# A nanobody interface with a YecA family protein

## The starting design

The target was a YecA family protein from Pseudoteredinibacter, possibly a single domain of it, and the binder was a 125-residue nanobody.

Target sequence: MSQLLSFDEYCDFFAPIGALNSPAELHGMLCGQLSGGARPGLAKWQQMALVFLDLVDLDDKLISAELRQAIAEMYSNTLLALEDEAMGFSLVLPDEDTEMSQRLQALSQWCHGFLTGFGSSGLSGEQSFSPESAEALRDFAAIVQIGTDEDDSEQSESDLFEVCEYVRLAAVNLFLEFSPPSGEGKKQPGIVH

Starting nanobody: EVQLVESGGGLVQPGGSLRLSCAASGVTRRIYTAGWFRQAPGKGREFVATHERLLSLERTNYADSVKGRFTISRDNAGNSVYLQMNSLRAEDTAVYYCLFSTGIFGRRSEEYQYWGQGTQVTVSS

The predicted pose of the binder on its target:
């Protein structure tokens, strides 16, 4: 079964060829697009990702088939997870063994990517937002500004866990609110809560 | 147990100022949100202001009716919250209640909120 790669696995693809943006920011941008109802074709998504990573000027031979496949699978697996139950959706963030400052930076980048993707997803300026969705977007904007100079205390770990869980659930709820209906009219939202 | 003690209420003329204080004791859990609600005679409880603190993030929220006139603040430890009320109006007359919550970004269950006993603010000439 295909699964979303870890942050480190995406880094193994992106870092050697000099990608500008992190896997967290790219995944955030994808989630923002999908939550806003955008459904680009797979080739379009791959091009969008290469633009986002600032890789479009590279020789096509330097961008491996494996990297292109990893980008394609990010789209497929993320959409399946958002359409399924909440337990299947996760954020592409560094694991708990990573320095707190890097984890906070990645969370900020994820939220920044999300807002970028959501803002460019094609929703009209006349779109009405629920109070909860408007709140979530304001919260993401605040998290983008989060400072990274935190200690590795148990309290900082607990706070980071709480905010990551909030972001995860808020993203699913935004997806459920603005996602287009399924093509067959069978819509089974993944999570409620 | 957690106890919240409000102070600073009283009688003041229109255009005057008051400073409310609320001190918590017995707090053993992280308090992410502190704030104020009020209840005017014959009306339901109304949101006034909150102060959210999570990691390095700090954010204040105000009801439209008090924005620009009221300022919420907290001490560094986060166990005391204050409400500076300037340019007071007759419609600000109410019992003011402080609250503390263990929920982040205001997404919290009522069962985790702590409320004070309230302090009367009366704005009258």
């Amino acid at each position: 079964m295909s699964q979303l790669l870890s942050f480190d696995e995406y880094c193994d693809f992106f870092a050697p060829i000099g990608a500008l943006n992190s896997p967290a920011e790219l995944h955030g941008m994808l989630c923002g697009q999908l939550s806003g109802g955008a459904r680009p074709g797979l080739a379009k998504w791959q091009q969008m990702a290469l633009v986002f990573l600032d890789l479009v000027d590279l020789d096509d031979k330097l961008i491996s088939a494996e990297l292109r496949q990893a980008i394609a699978e990010m789209y497929s697996n993320t959409l399946l997870a958002l359409e399924d139950e909440a337990m299947g959706f996760s954020l592409v963030l560094p694991d708990e063994d990573t320095e707190m400052s890097q984890r906070l930076q990645a969370l900020s980048q994820w939220c920044h990517g999300f807002l970028t993707g959501f803002g460019s997803s094609g929703l009209s300026g006349e779109q009405s937002f629920s109070p909860e969705s408007a709140e979530a977007l304001r919260d993401f904007a605040a998290i983008v500004q989060i400072g990274t100079d935190e200690d590795d205390s148990e309290q900082s770990e607990s706070d980071l866990f709480e905010v990551c869980e909030y972001v995860r659930l808020a993203a699913v709820n935004l997806f459920l609110e603005f996602s287009p209906p399924s093509g067959e009219g069978k819509k089974q939202p993944g999570i409620v809560h | 147990e957690v106890q919240l003690v409000e102070s600073g209420g009283g009688l003041v003329q229109p255009g005057g100022s008051l400073r409310l204080s609320c001190a918590a004791s017995g707090v053993t859990r992280r308090i992410y949100t502190a704030g104020w609600f009020r209840q005017a005679p014959g009306k339901g409880r109304e949101f006034v202001a909150t102060h959210e603190r999570l990691l390095s993030l700090e954010r204040t929220n105000y009801a439209d009716s008090v924005k620009g006139r009221f300022t919420i603040s907290r001490d560094n430890a986060g166990n005391s919250v204050y409400l500076q009320m300037n340019s007071l109006r007759a419609e600000d007359t109410a019992v003011y209640y402080c609250l503390f919550s263990t929920g982040i970004f205001g997404r919290r269950s009522e069962e985790y909120q702590y409320w004070g006993q309230g302090t009367q603010v009366t704005v009258s000439s």

Residues are numbered sequentially along each chain, without an antibody numbering scheme. All structures and binding outcomes here were computed, and none was measured.

The nanobody sat on a largely helical surface of mixed acidic and nonpolar character. In CDR1, Arg30 and Tyr32 engaged target Asp159. In CDR2, Leu54, Leu55 and Leu57 covered a patch including target Ile143, Ile146 and Val163, while Ser56 met a target loop and Arg59 paired with target Asp139. Ile104 and Phe105 of CDR3 lay against target Tyr166. This design served as the first lead, and all mutations were made in the nanobody.

## Polar contacts and the CDR3 edge

The first design carried Arg30Tyr + Ser56Gly. Arg30 had packed on target Gln155 and formed a salt bridge with Asp159, while Ser56 had hydrogen-bonded to target Glu150 and the Gly147 backbone. The pair ranked far lower, with no reliable pose. Losing two polar anchors together may explain this, but their effects could not be separated.

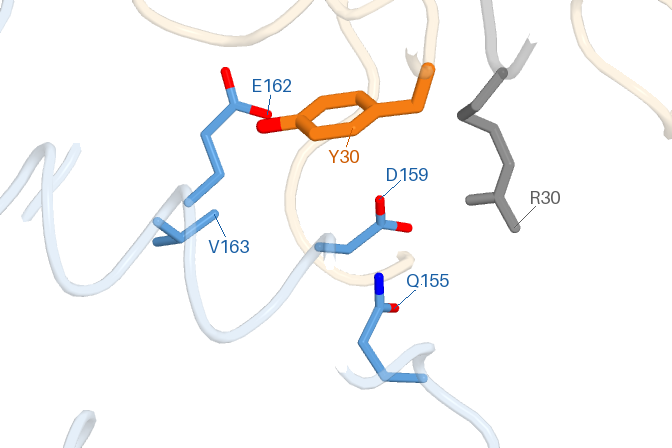
Arg30Tyr near target Gln155, Asp159 and Glu162, with the old side chain gray, the new one orange and target residues blue. Dashes in these pictures mark polar contacts in a single prediction; some don't hold up in repeat predictions, and the text doesn't count them.

Ser56Gly + Ile104Phe + Arg107Pro altered the same serine, an isoleucine resting on target Glu162 and Tyr166, and an arginine grazing Tyr166. The combination was predicted to be harmless, and the lead was unchanged. Gly56 kept the backbone bond to Glu150 and Phe104 additionally reached target Val163, but the Arg59 salt bridge and the Phe105 contact with Tyr166 disappeared. Gains and losses may have cancelled.

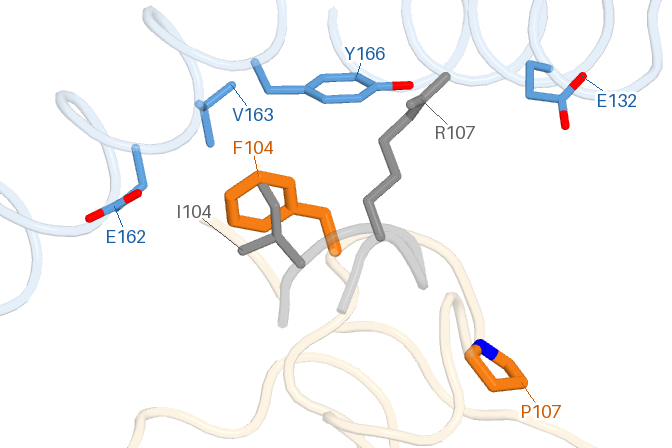
Ile104Phe + Arg107Pro beside target Glu162, Val163 and Tyr166.

Ser56Arg replaced the serine at the target's Gly147 loop on its own. It was predicted to bind much more weakly and yielded no dependable model. Since glycine had been tolerated in the previous design, this position probably lacked room for a long side chain, despite the acidic surroundings.

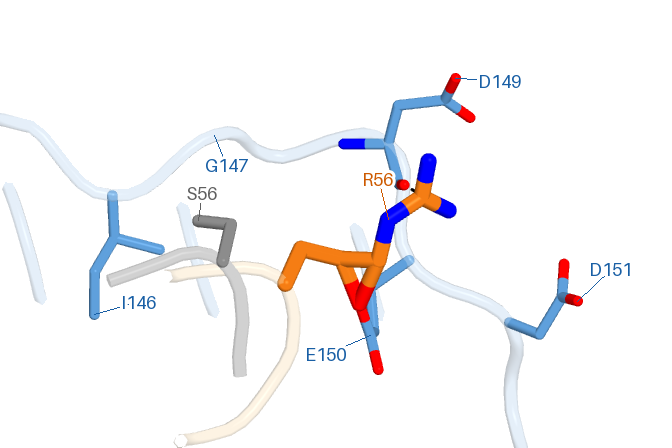
Ser56Arg at the target loop containing Gly147, Asp149 and Glu150.

## CDR2 packing and the CDR3 loop

Leu54Ile + Ser109Asn + Glu110Gly changed a leucine packed on target Asp159 and Val163, plus two CDR3 residues without stable target contacts. This design was superior by the score and became the current lead. Ile54 kept the same partners, and neighboring Leu55 gained target Leu160. Snugger packing or removal of a negative charge near an acidic target could have contributed, but no mutation was tested alone.

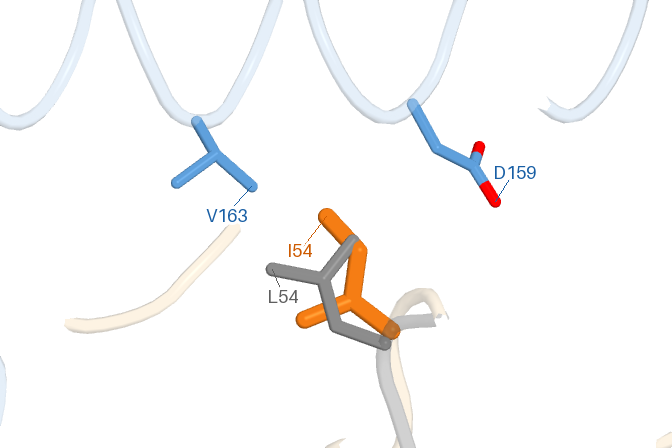
Leu54Ile against target Asp159 and Val163.

Arg108Pro removed a side chain that only brushed target Glu135. The predicted effect was positive, and the mutation was carried forward. Pro108 made no persistent contact and Leu57 lost target Ala142, so contacts did not explain the gain. Proline may have stiffened CDR3 in a suitable shape.

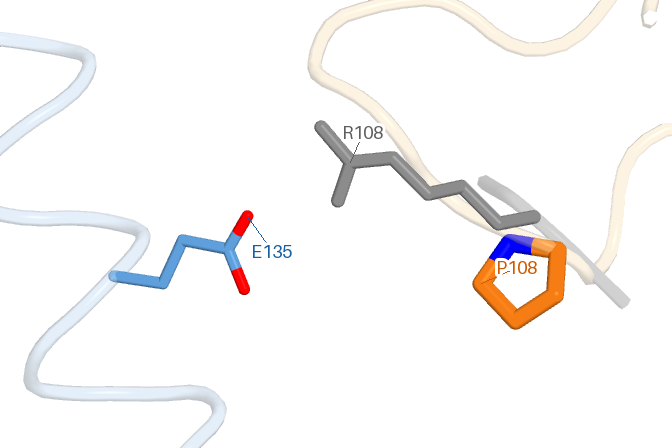
Arg108Pro near target Glu135.

Arg30Asn + Leu55Arg exchanged the arginine paired with target Asp159 and a leucine nestled among target Ile146, Glu150, Ser156, Asp159 and Leu160. The design ranked far below the current lead and could not be placed with confidence. Burying a charge in the leucine's site was a plausible cause, although position 30 also changed.

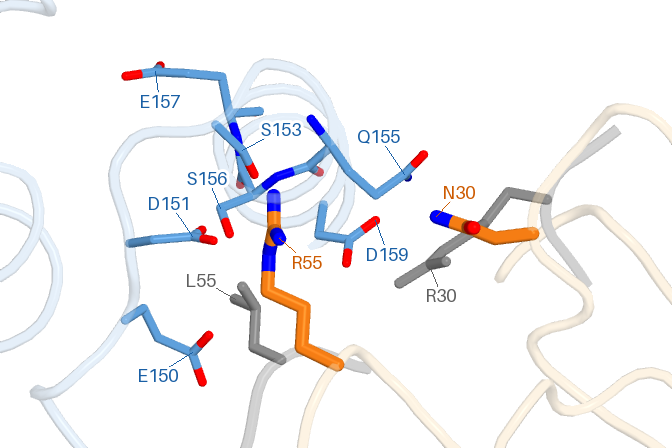
Arg30Asn + Leu55Arg laid onto the earlier pose, near target Glu150, Gln155, Ser156 and Asp159.

In Phe105Ile + Arg107Leu, the original phenylalanine had packed on target Asp139, Ile143 and Tyr166, and the arginine by then rested on Tyr166. The change was predicted to be very harmful. Leu107 packed on target Glu162 and Tyr166, but Ile105 merely skimmed the surface. Ile104 also lost Tyr166, and Ser56 its bond to Glu150. The smaller, branched side chain probably could not fill the space left by the ring.

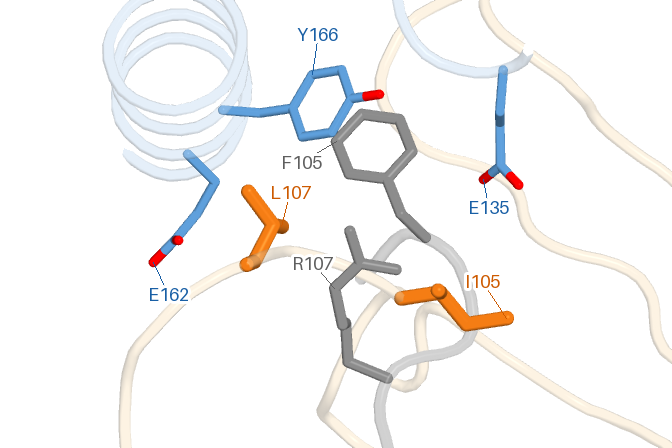
Phe105Ile + Arg107Leu near target Glu135, Glu162 and Tyr166, with the old binder laid onto the new pose.

## Around the Asp159 helix of the target

Ile54Arg put a long, charged residue where isoleucine had contacted target Asp159 and Val163. It was far inferior by the score, and no convincing complex emerged. Nearby carboxylates apparently could not compensate for the loss of compact nonpolar packing.

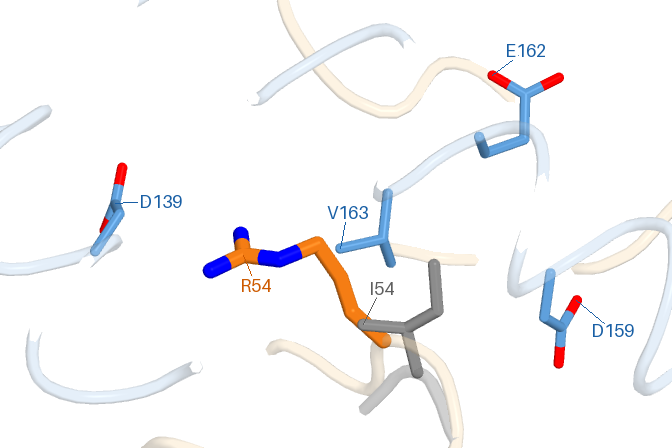
Ile54Arg laid onto the earlier pose, among target Asp139, Asp159, Glu162 and Val163.

Arg30Asn + Tyr32Ser + Arg107Pro shortened both CDR1 residues bonded to target Asp159 and removed the arginine on Tyr166. Tyr32 had also packed on target Glu162. Much weaker binding was predicted. Asn30 still hydrogen-bonded to Asp159, and binder Arg29 gained a salt bridge to Glu162, but Ser32 and Pro107 made no lasting contact. Because Arg107Pro had appeared in a harmless combination, losing the tyrosine was a likely, though unisolated, cause.

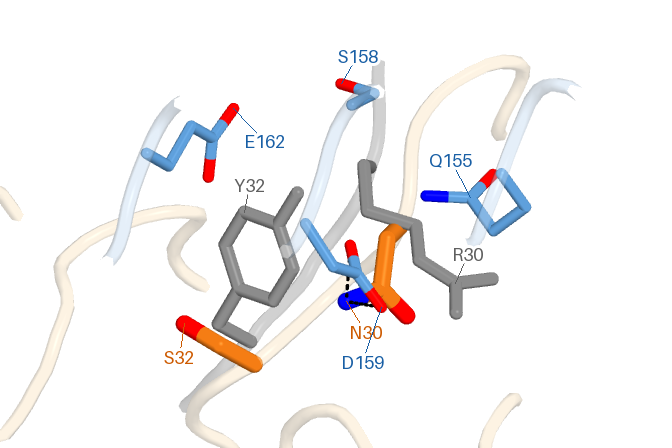
Arg30Asn + Tyr32Ser facing target Gln155, Asp159 and Glu162.

Ile54Asp + Leu55Phe altered the adjacent aliphatic residues covering target Asp159, Leu160 and Val163. The predicted effect was strongly negative, leaving no trustworthy pose. Aspartate could have repelled Asp159, and phenylalanine may have been too bulky.

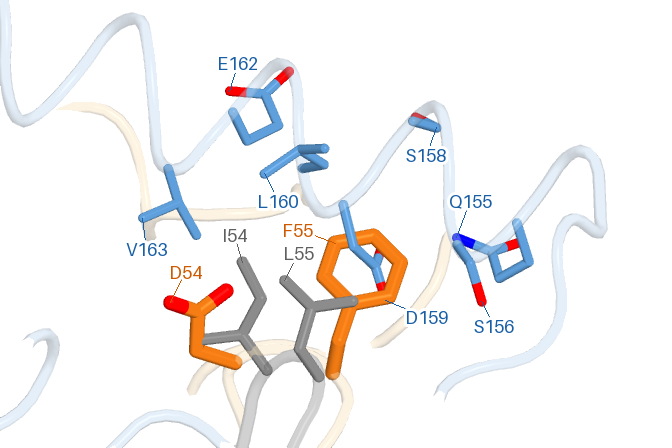
Ile54Asp + Leu55Phe laid onto the earlier pose, along target Ser156, Asp159, Leu160 and Val163.

Ile54Thr + Leu55Ile made more conservative changes at the same two packing positions. This design also ranked far lower and lacked a well-defined pose. Threonine offers less nonpolar surface and isoleucine branches closer to the backbone than leucine, so the result suggested a site sensitive to exact shape.

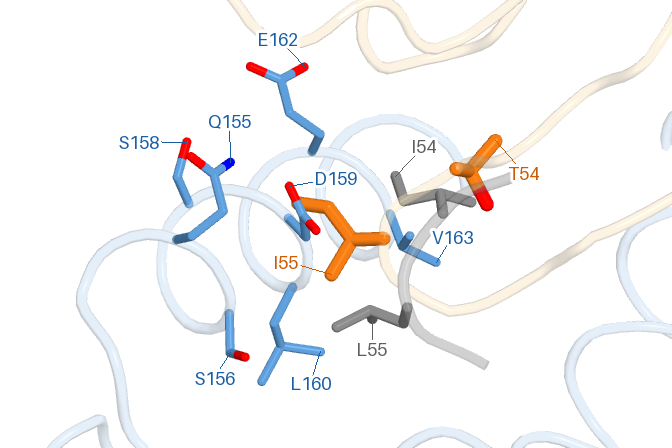
Ile54Thr + Leu55Ile laid onto the earlier pose, beside target Asp159, Leu160 and Val163.

## CDR3 and the flanking contacts

Ser101Asp + Ile104Pro changed a serine with no stable target contact and the isoleucine on target Glu162 and Tyr166. The design was predicted to bind more tightly and became the current lead. Asp101 stayed off the target, and Pro104 retained only Tyr166. However, Pro108 now packed on target Pro131 and Glu135, and Arg29 formed a salt bridge with Glu162. A reshaped CDR3 may have seated the binder better, though neither mutation could be credited alone.

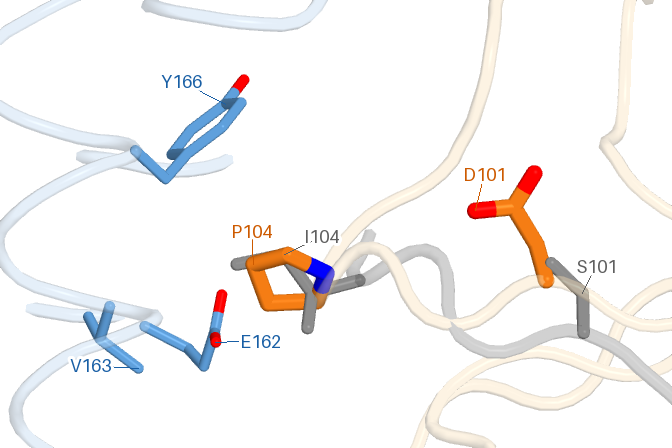
Ser101Asp + Ile104Pro, shown with target Glu162, Val163 and Tyr166.

Arg59Glu + Phe105Arg reversed a charge that had paired with target Glu135 and Asp139, and replaced the ring on target Ile143 and Tyr166. It fell far behind the current lead by the score. The nanobody adopted a different pose, with Glu59 near the like-charged target Asp149 and Arg105 on target Gln145. Repulsion and lost aromatic packing probably disfavored the original arrangement.

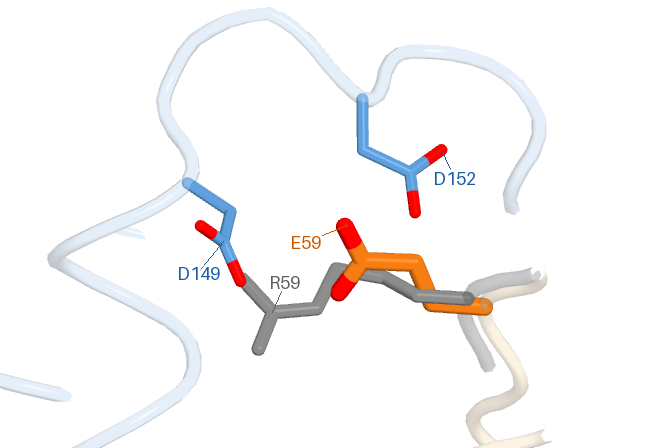
Arg59Glu near target Asp149 and Asp152, with the old binder laid onto the new pose.

Leu57Arg substituted the leucine lying on target Ile143 and Ile146. This single mutation was predicted to be severely harmful, and the binding mode became uncertain. Those nonpolar partners presumably offered nothing to offset burial of a charge.

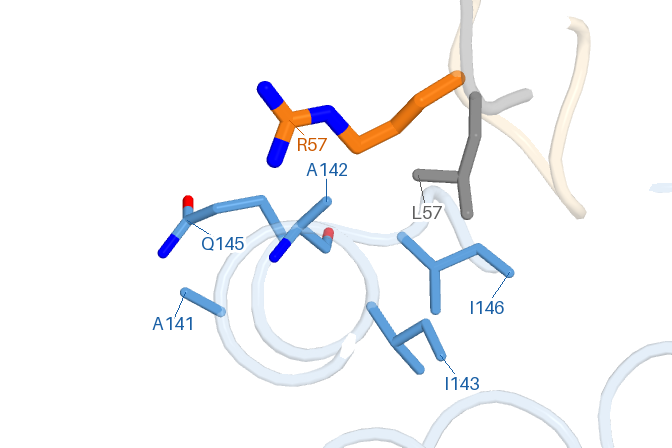
Leu57Arg laid onto the earlier pose, beside target Ala142, Ile143 and Ile146.

Arg30Ser + Ala34Gly changed the arginine contacting target Gln155 and Asp159, and an alanine without steady target contact. The design ranked about level with the current lead and was not adopted. Ser30 hydrogen-bonded to Gln155, suggesting that the salt bridge was dispensable in this setting.

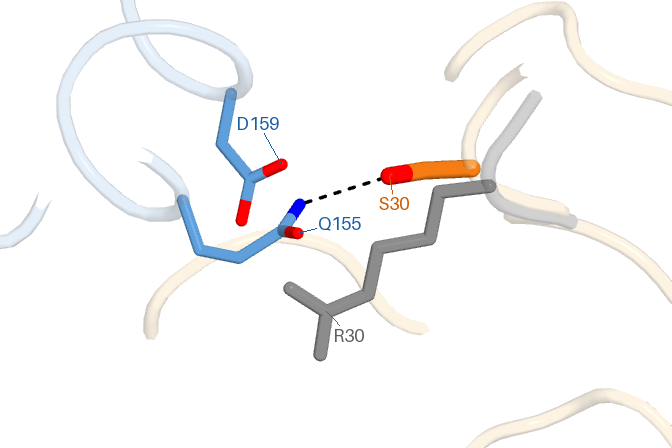
Arg30Ser next to target Gln155 and Asp159.

## The final design and the target's preferences

The best design carried Leu54Ile + Ser101Asp + Ile104Pro + Arg108Pro + Ser109Asn + Glu110Gly. It ranked far higher than the start, with a confidently modelled interface.

Final nanobody: EVQLVESGGGLVQPGGSLRLSCAASGVTRRIYTAGWFRQAPGKGREFVATHERILSLERTNYADSVKGRFTISRDNAGNSVYLQMNSLRAEDTAVYYCLFDTGPFGRPNGEYQYWGQGTQVTVSS

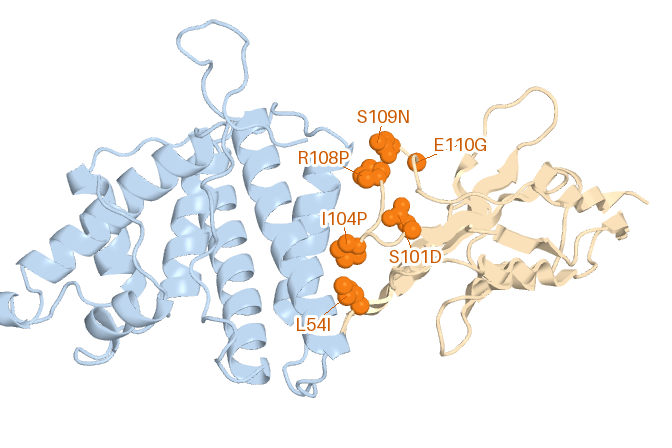
The final complex, with the target pale blue, the binder pale orange and side chains differing from the start as orange spheres.

The predictions favored an aliphatic CDR2 core of Ile54, Leu55 and Leu57 over target Ile143, Ile146, Leu160 and Val163, with a small residue at binder position 56 against the Gly147 loop. They also favored keeping aromatic Tyr32 and Phe105, and positive Arg59 opposite target Glu135 and Asp139, although these were changed only in combinations. Binder position 30 accepted a small polar residue in one design. In CDR3, proline was favored at 108 and, together with Asp101, at 104.

The clearest change to avoid was arginine at binder position 54, 56 or 57, and paired substitutions at 54 and 55 also scored poorly. Although the target was acidic, the predictions favored close-fitting nonpolar side chains at the center of the site and salt bridges around its edges.